User: What surface does this antibody Fv cover on its target, a winged helix-turn-helix transcriptional regulator from Cetobacterium?

The target, possibly a single domain: MIEVRYPFEMTFKIFKRKWSVLIIWELNQKKMRLSELGRILEGCNEKVLIETLDSLIEYDIVKKRCNNGYPKYVEYSLTTLGKMIVPILKEADDFGKKYIENLVSDL

The starting heavy and light chains: VH: EVQLVESGGGLVQPGGSLRLSCAASGFTVSDYGIHWVRQAPGKGLEWVGAISPRSGIINYADSVKGRFTISADTSKNTAYLQMNSLRAEDTAVYYCARNGGDDDDDWFAYWGQGTLVTVSS VL: DIQMTQSPSSLSASVGDRVTITCRASQVILFQLAWYQQKPGKAPKLLIYAAILLESGVPSRFSGSGSGTDFTLTISSLQPEDFATYYCQQSRSSTWTFGQGTKVEIK

Modelled complex:
């Protein structure tokens, strides 16, 4: 059982890893293989990428699908719950834009 | 309007073959997951297999793997279930189903009406 | 394969009753569970997805709860059109499975 004082704390636990939000953002565009995510997420080494994906899978935000035959194909996508995060991220992005505009306006 | 129409059911002898069709309208078949689900008379639902959207990755239930083949023809907007080496326990109504509003959804929001396959001597 | 076990196999109830149906997965499936309603001679109808989310057009008397391995479908006030068979379905693994069904009959 997960114990939090406020439900939004759970949301922040899901976002805790450095690359989690960016992975969710990119997977909203399309489902991807590991190599595609690695190319898009510059600076994220493969070990960190896998660990972050595994965390998101444990929270049921990302799902991993593979065929049950050969050749073996693996791809990642957002779950239904993961897609519910996307509007939250769009609002956070909008706030970030406004914050940046105010910071730059002093120049 | 999203619609799925199964056809090709009928009576076939054990060891025989049959091909079912799932004609789609209102969406492009390659953009969504197409699933086959069957229901033996008086019994519950059993997932048979699926072809994944865009990637075309195919998965089968263990009970049919090696005997059944799923495919799709985008020019005809139709998915197929080729059933070989049929057994009496394959007797069922066969449904095709599409996932919901997103191509990655794992739930069957749209169903056809079903086509009956009877495997008997 | 992940086995899905529904309880009870059947129940009798009156219009206005609160009805609960349970579904247990043999492995952890998180929120990767759906509920369907099926009437004789008809295709199944999606009611609940992601364990807890109500499908569009489904009456609010239907609700889903649970996560992990133990799930419940609740009908808060049974209506005449609700007499049907109900199935749960998991999508956690690469091979999907249904519960055996629960028949809800008029008392």
């Amino acid at each position: 059982m997960i114990e939090v004082r406020y439900p939004f704390e759970m949301t922040f636990k899901i976002f805790k890893r450095k690359w989690s939000v960016l992975i969710i953002w990119e997977l909203n565009q399309k489902k991807m293989r590991l190599s595609e995510l690695g190319r898009i997420l510059e600076g994220c080494n493969e070990k960190v990428l896998i660990e972050t994906l595994d965390s998101l899978i444990e929270y049921d935000i990302v799902k991993k699908r593979c065929n049950n035959g050969y050749p073996k194909y693996v791809e990642y996508s957002l779950t239904t719950l993961g897609k519910m995060i996307v509007p939250i991220l769009k609002e956070a992005d909008d706030f970030g834009k406004k914050y940046i505009e105010n910071l730059v306006s002093d120049l | 309007e999203v619609q799925l129409v199964e056809s090709g059911g009928g009576l076939v002898q054990p060891g025989g073959s049959l091909r079912l069709s799932c004609a789609a309208s209102g969406f492009t078949v390659s953009d969504y997951g197409i699933h086959w689900v069957r229901q033996a008379p008086g019994k519950g639902l059993e997932w048979v297999g699926a072809i994944s959207p865009r990637s075309g990755i195919i998965n089968y239930a263990d009970s049919v793997k090696g005997r059944f083949t799923i495919s799709a023809d985008t020019s005809k907007n139709t998915a197929y279930l080729q059933m070989n080496s049929l057994r009496a326990e394959d007797t069922a109504v066969y449904y095709c189903a599409r996932n919901g509003g997103d191509d990655d959804d794992d739930w069957f929001a749209y169903w056809g009406q079903g086509t009956l396959v009877t495997v008997s001597s | 394969d992940i086995q899905m076990t529904q309880s009870p196999s059947s129940l009798s109830a009156s219009v206005g009753d609160r009805v609960t149906i349970t579904c247990r997965a043999s492995q952890v499936i998180l929120f990767q569970l759906a509920w369907y309603q099926q009437k004789p001679g008809k295709a199944p109808k999606l009611l609940i997805y992601a364990a807890i989310l109500l499908e569009s057009g489904v009456p609010s008397r239907f609700s889903g709860s649970g996560s992990g391995t133990d799930f419940t479908l609740t009908i808060s006030s049974l209506q005449p059109e609700d007499f049907a068979t109900y199935y749960c379905q998991q999508s956690r693994s690469s091979t999907w499975t249904f519960g055996q069904g629960t028949k809800v009959e008029i008392k």

Model: It covers strands carrying Lys63, Arg65 and Ser77, loop residues including Asp60, Asn68 and Tyr73, and a helix bearing Thr80, Leu81 and Lys83. Antibody residues are marked heavy or light and numbered sequentially along each chain; unmarked residues are the target's. All structures and binding outcomes here are computational estimates, and none has been measured.

User: Round one puts alanine in place of heavy Gly56 and threonine in place of heavy Asp104. What happens?

Model: Predicted binding is improved, making this the current lead. Heavy Ala56 grazes Tyr73, where glycine has no stable contact. Heavy Thr104 keeps aspartate's packing on Ser77, hydrogen-bonds to Lys83, and bonds through its backbone to Lys63 and Arg65. Those bonds may explain the gain, though either swap could contribute.

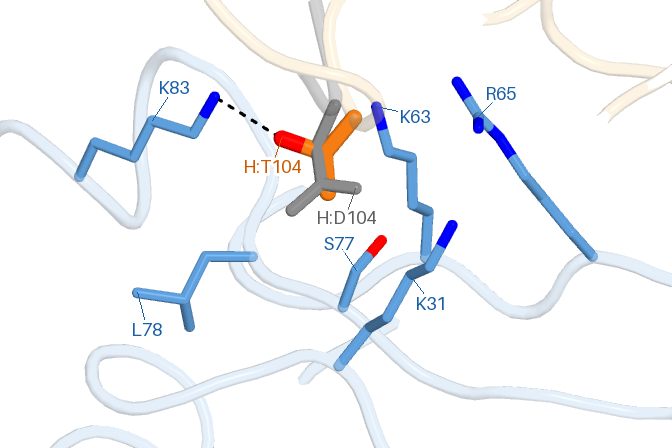
Threonine in place of heavy Asp104 near Lys63, Arg65, Ser77 and Lys83, with old side chain gray, new orange and target blue. Throughout, dashed lines are the polar contacts of just the one model drawn; the text follows the consensus of the predictions, so the two can differ.

User: What about tryptophan in place of heavy Asn59?

Model: It is a poorer predicted binder than the current lead. Asparagine hydrogen-bonds to the Cys66 and Asn68 backbones and packs against Asn67 and Asn68. Tryptophan keeps only the Cys66 bond and leans on Arg65, suggesting that a small amide fits this polar loop better.

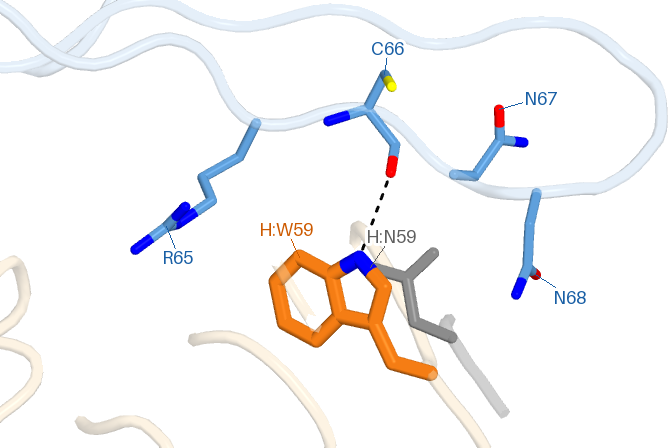
Tryptophan in place of heavy Asn59, beside Arg65, Cys66 and Asn68.

User: And glutamate in place of light Ser94?

Model: The swap is computed to be favorable and joins the current lead. Serine only brushes Cys66 and Asn68, whereas glutamate packs against Cys66, probably thanks to its longer reach.

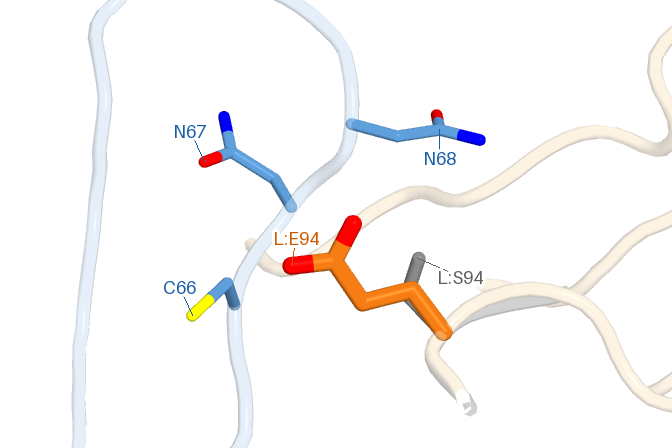
Glutamate in place of light Ser94, beside Cys66 and Asn68.

User: How does histidine in place of heavy Ser55 fare, with leucine in place of light Phe31?

Model: Predicted binding is sharply reduced, and no reliable complex emerges. In the current lead, the serine rests against Tyr73, while the phenylalanine packs on Asp60 and Leu81 and bonds to Asp60 through its backbone. Crowding by histidine or loss of the phenyl ring could be responsible.

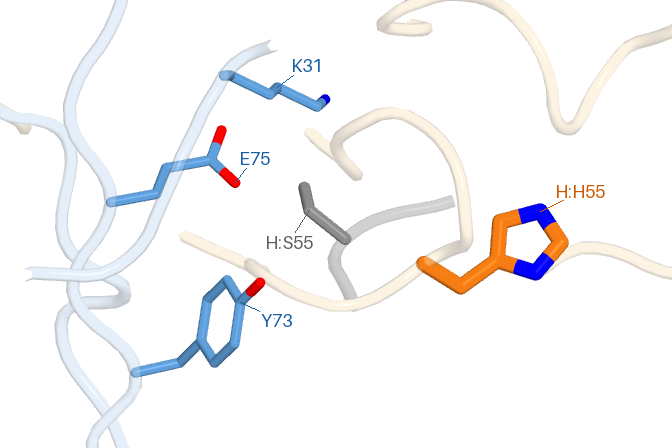
Histidine in place of heavy Ser55, overlaid on the earlier pose near Tyr73 and Glu75.

User: Next is threonine in place of heavy Ser55, with lysine in place of light Arg92.

Model: The pair is inferior by the score. Serine's packing on Tyr73 gives way to glancing contacts with Lys31, Tyr73 and Glu75. Light Arg92 only skims the target's Ile57, whereas the lysine and neighboring light Ser91 both gain backbone bonds to Arg65. The contacts don't clearly explain the decline.

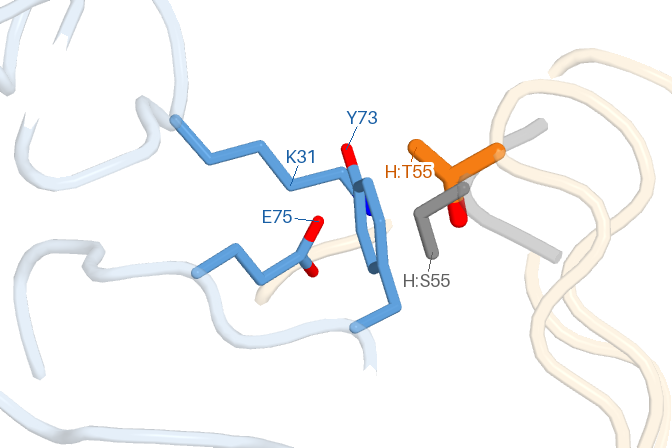
Threonine in place of heavy Ser55, near Lys31, Tyr73 and Glu75.

User: What of threonine in place of light Tyr49 and isoleucine in place of light Glu94?

Model: Together they are computed to be unfavorable. Tyrosine lies against Thr80, which the shorter threonine hardly reaches. Isoleucine trades glutamate's Cys66 contact for Asn68, bringing a hydrophobic group to a polar loop. Either could outweigh a new hydrogen bond from heavy Trp107 to Thr80.

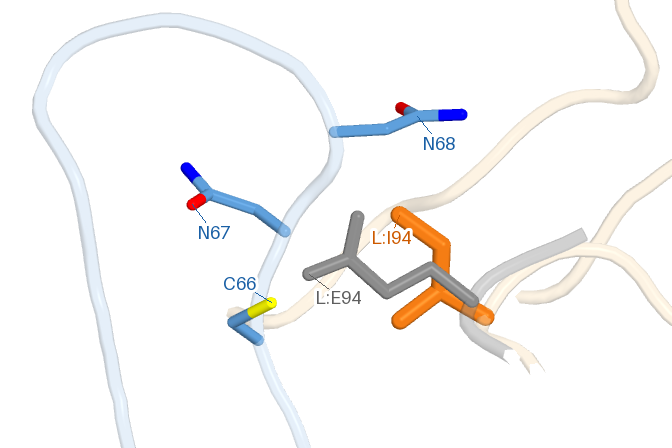
Isoleucine in place of light Glu94, beside Cys66 and Asn68.

User: Suppose proline goes in place of heavy Ile57 and tryptophan in place of heavy Asp105?

Model: That is a far poorer predicted binder, with no dependable placement on the target. The isoleucine nestles among Arg65, Asn67, Tyr73 and Glu75; the aspartate forms a salt bridge with Lys83 and a backbone bond to Arg65. Proline constrains the backbone and tryptophan removes a charge, so both are suspects.

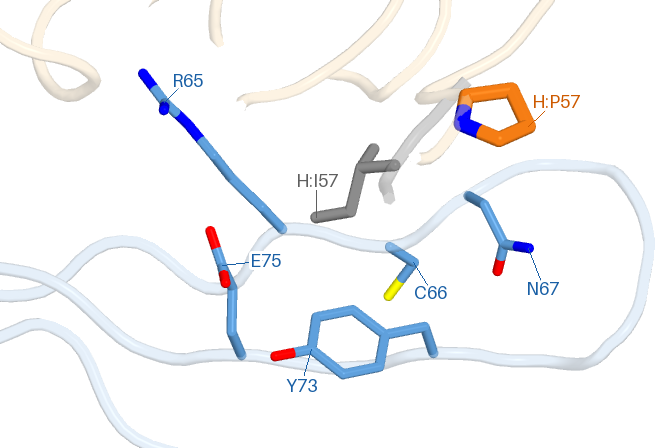
Proline in place of heavy Ile57, overlaid on the earlier pose near Arg65, Asn67, Tyr73 and Glu75.

User: And lysine in place of heavy Ile57, with valine in place of heavy Thr104?

Model: This variant is far inferior by the score, and its position on the target is uncertain. Lysine would put positive charge where isoleucine packs against Arg65. Valine mimics threonine's shape against Ser77 but lacks a hydroxyl for bonding to Lys83. Their effects can't be separated.

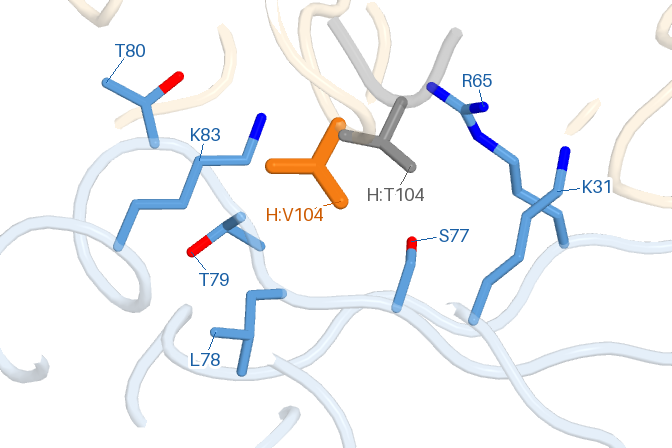
Valine in place of heavy Thr104, overlaid on the earlier pose near Ser77 and Lys83.

User: What comes of arginine in place of light Leu30 and tryptophan in place of light Gln32?

Model: Predicted binding is greatly reduced, leaving no trustworthy pose. Both original residues pack against Asp60, and the glutamine also hydrogen-bonds to it. Arginine might seem a natural partner for that acid, but two larger side chains may overcrowd the spot.

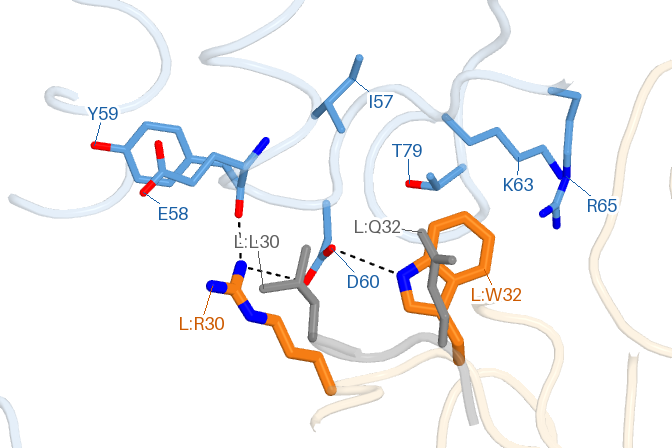
Arginine in place of light Leu30 and tryptophan in place of light Gln32, near Asp60 and Lys63.

User: This round puts aspartate back in place of heavy Thr104, with threonine in place of light Leu30.

Model: The combination is computed to be unfavorable. Light Thr30 still packs on Asp60. Heavy Asp104 gains a salt bridge with Lys31 and a backbone bond to Lys63, but loses Ser77 and Lys83 and approaches the like-charged Glu75. Heavy Asp103 also leaves Lys31. This fits a preference for a neutral hydroxyl at heavy 104, without isolating it.

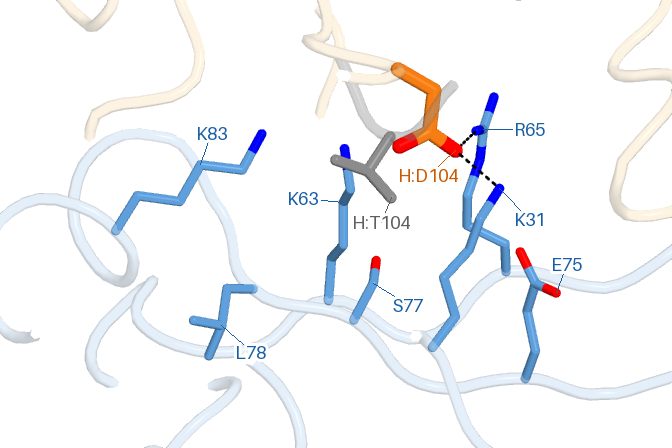
Aspartate in place of heavy Thr104, near Lys31, Glu75, Ser77 and Lys83.

User: How about valine in place of light Leu30 and leucine in place of light Phe31?

Model: They make a poorer predicted binder. Valine preserves the Asp60 contact, but light Leu31 keeps only Leu81, losing both packing and the backbone bond at Asp60. Heavy Ile57 also slips off Asn67. The phenyl ring may be better at spanning Asp60 and Leu81.

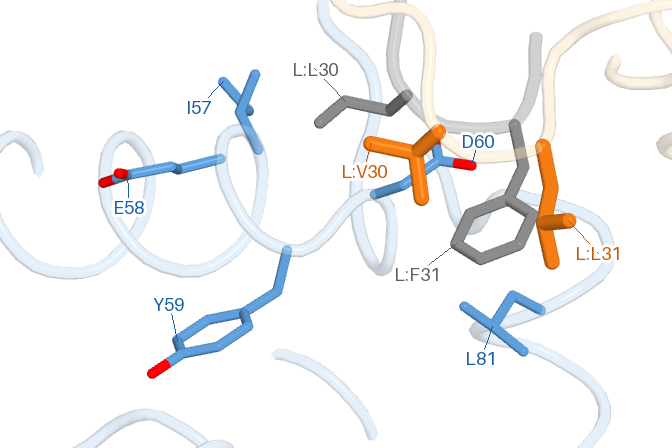
Valine in place of light Leu30 and leucine in place of light Phe31, near Asp60 and Leu81.

User: And valine in place of light Ile29, with histidine in place of light Arg92?

Model: This design is superior by the score and becomes the current lead. Neither residue at light 29 makes lasting target contact, and light 92 merely shifts from grazing the target's Ile57 to grazing Lys63. Light Glu94 adds packing on Asn68, while heavy Asp103 and heavy Asp106 lose packing on Lys31 and Lys63, respectively. The contacts offer no clear explanation.

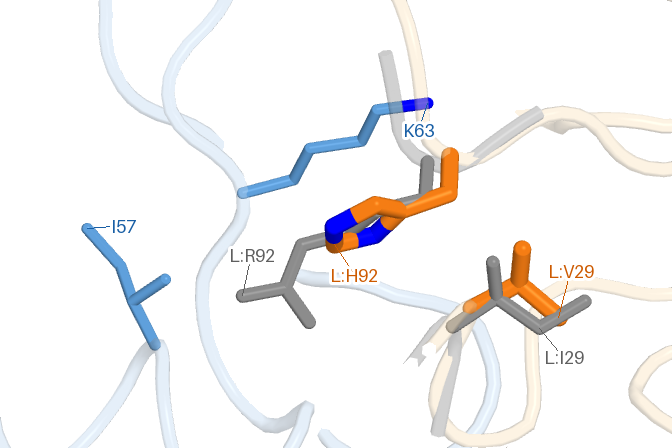
Valine in place of light Ile29 and histidine in place of light Arg92, with the target's Ile57 and Lys63.

User: What does phenylalanine in place of light Glu94 do?

Model: Predicted binding is much reduced. Glutamate packs on Cys66 and Asn68, but the ring keeps only Asn68, and heavy Arg54 now sits near the like-charged Lys31. As isoleucine also loses Cys66, this spot seems to suit a flexible polar side chain.

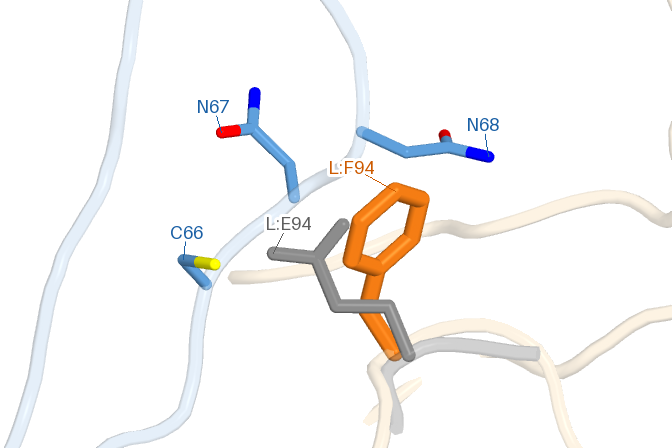
Phenylalanine in place of light Glu94, beside Cys66 and Asn68.

User: Now tryptophan in place of heavy Thr104, and aspartate in place of heavy Trp107?

Model: The result is inferior by the score. Heavy Trp104 only brushes Lys31 and Glu75, giving up Arg65, Ser77 and Lys83, and heavy Asp107 loses tryptophan's packing on Thr80. Heavy Asp105 moves its salt bridge from Lys83 to Lys63, and heavy Asp106 loses its bridge to Arg65. The swaps appear to unsettle this loop's charge pairing.

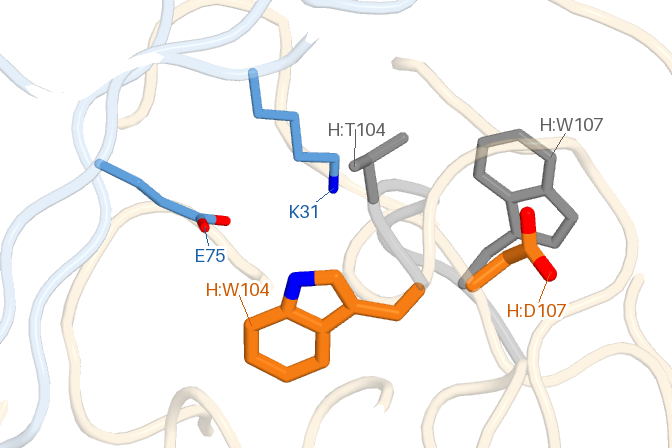
Tryptophan in place of heavy Thr104 and aspartate in place of heavy Trp107, with the old binder overlaid on the new pose near Lys31 and Glu75.

User: What about glycine in place of heavy Arg54 and phenylalanine in place of light Ile52?

Model: This is a better predicted binder and takes over as the current lead. Glycine drops arginine's faint contact with Lys31, perhaps easing repulsion. Phenylalanine reaches the hydrophobic Leu81, where isoleucine has no steady contact. Either or both may help.

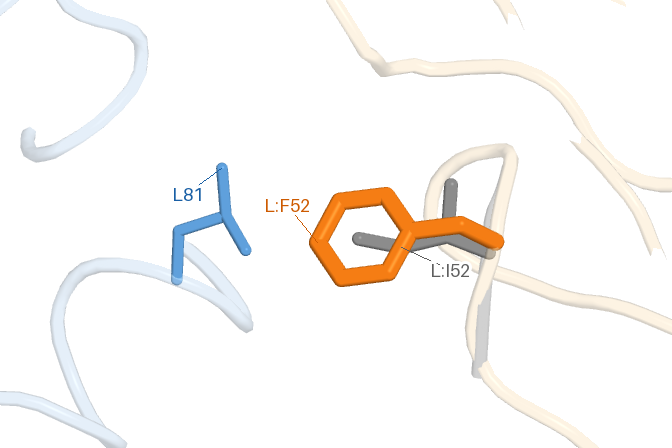
Phenylalanine in place of light Ile52, beside Leu81.

User: And histidine in place of heavy Asp102?

Model: Predicted binding is essentially unchanged, so the current lead stays. Histidine keeps aspartate's packing on Lys83 without the salt bridge. New hydrogen bonds, from heavy Thr104 to the Leu78 backbone and heavy Asp105 to Thr80, may compensate.

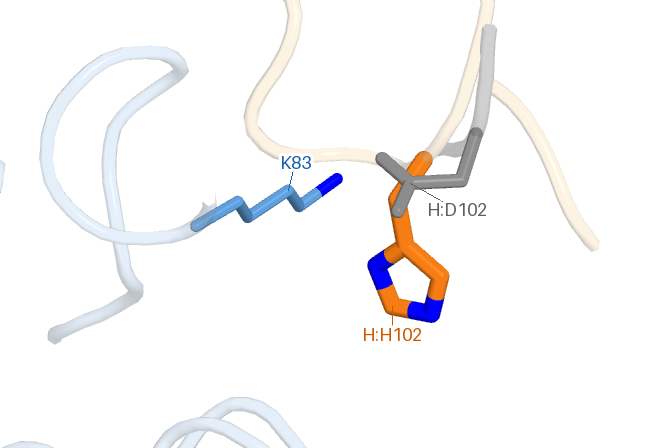
Histidine in place of heavy Asp102, beside Lys83.

User: Which design is best overall, and what does this target want?

Model: The best carries heavy Gly54, Ala56 and Thr104 with light Val29, Phe52, His92 and Glu94. It is a far better predicted binder than the start, with a confidently modelled interface.

Its sequence: VH: EVQLVESGGGLVQPGGSLRLSCAASGFTVSDYGIHWVRQAPGKGLEWVGAISPGSAIINYADSVKGRFTISADTSKNTAYLQMNSLRAEDTAVYYCARNGGDDTDDWFAYWGQGTLVTVSS VL: DIQMTQSPSSLSASVGDRVTITCRASQVVLFQLAWYQQKPGKAPKLLIYAAFLLESGVPSRFSGSGSGTDFTLTISSLQPEDFATYYCQQSHSETWTFGQGTKVEIK

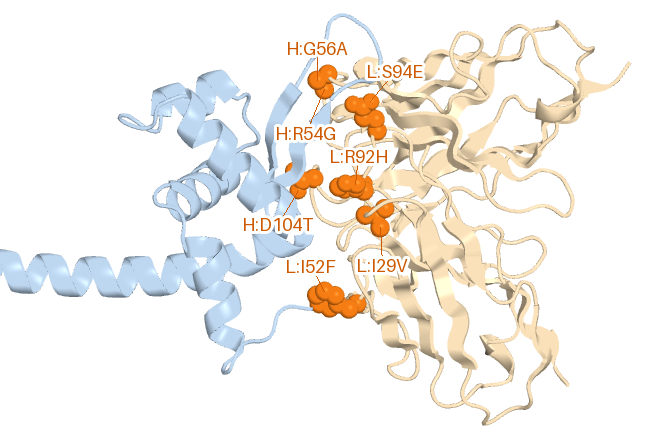
The final complex, with target pale blue, antibody pale orange and side chains differing from the start as orange spheres.

The predictions favor acids at heavy 105 and 106 facing Lys83, Lys63 and Arg65, with a small hydroxyl-bearing residue at heavy 104; the charge at heavy 102 appears dispensable. Around Cys66, Asn68 and Tyr73, they favor an amide at heavy 59, flexible glutamate at light 94 and hydrophobic isoleucine at heavy 57. Aromatics at heavy 107 and light 31, 49 and 52 cover Thr80 and Leu81, while light Leu30 and Gln32 meet Asp60.

The clearest things to avoid are large rings at heavy 59 and light 94, each tested alone. Paired swaps argue more tentatively against enlarging heavy Ser55, replacing heavy Ile57 or Thr104, crowding Asp60, or removing the aromatics over Thr80 and Leu81.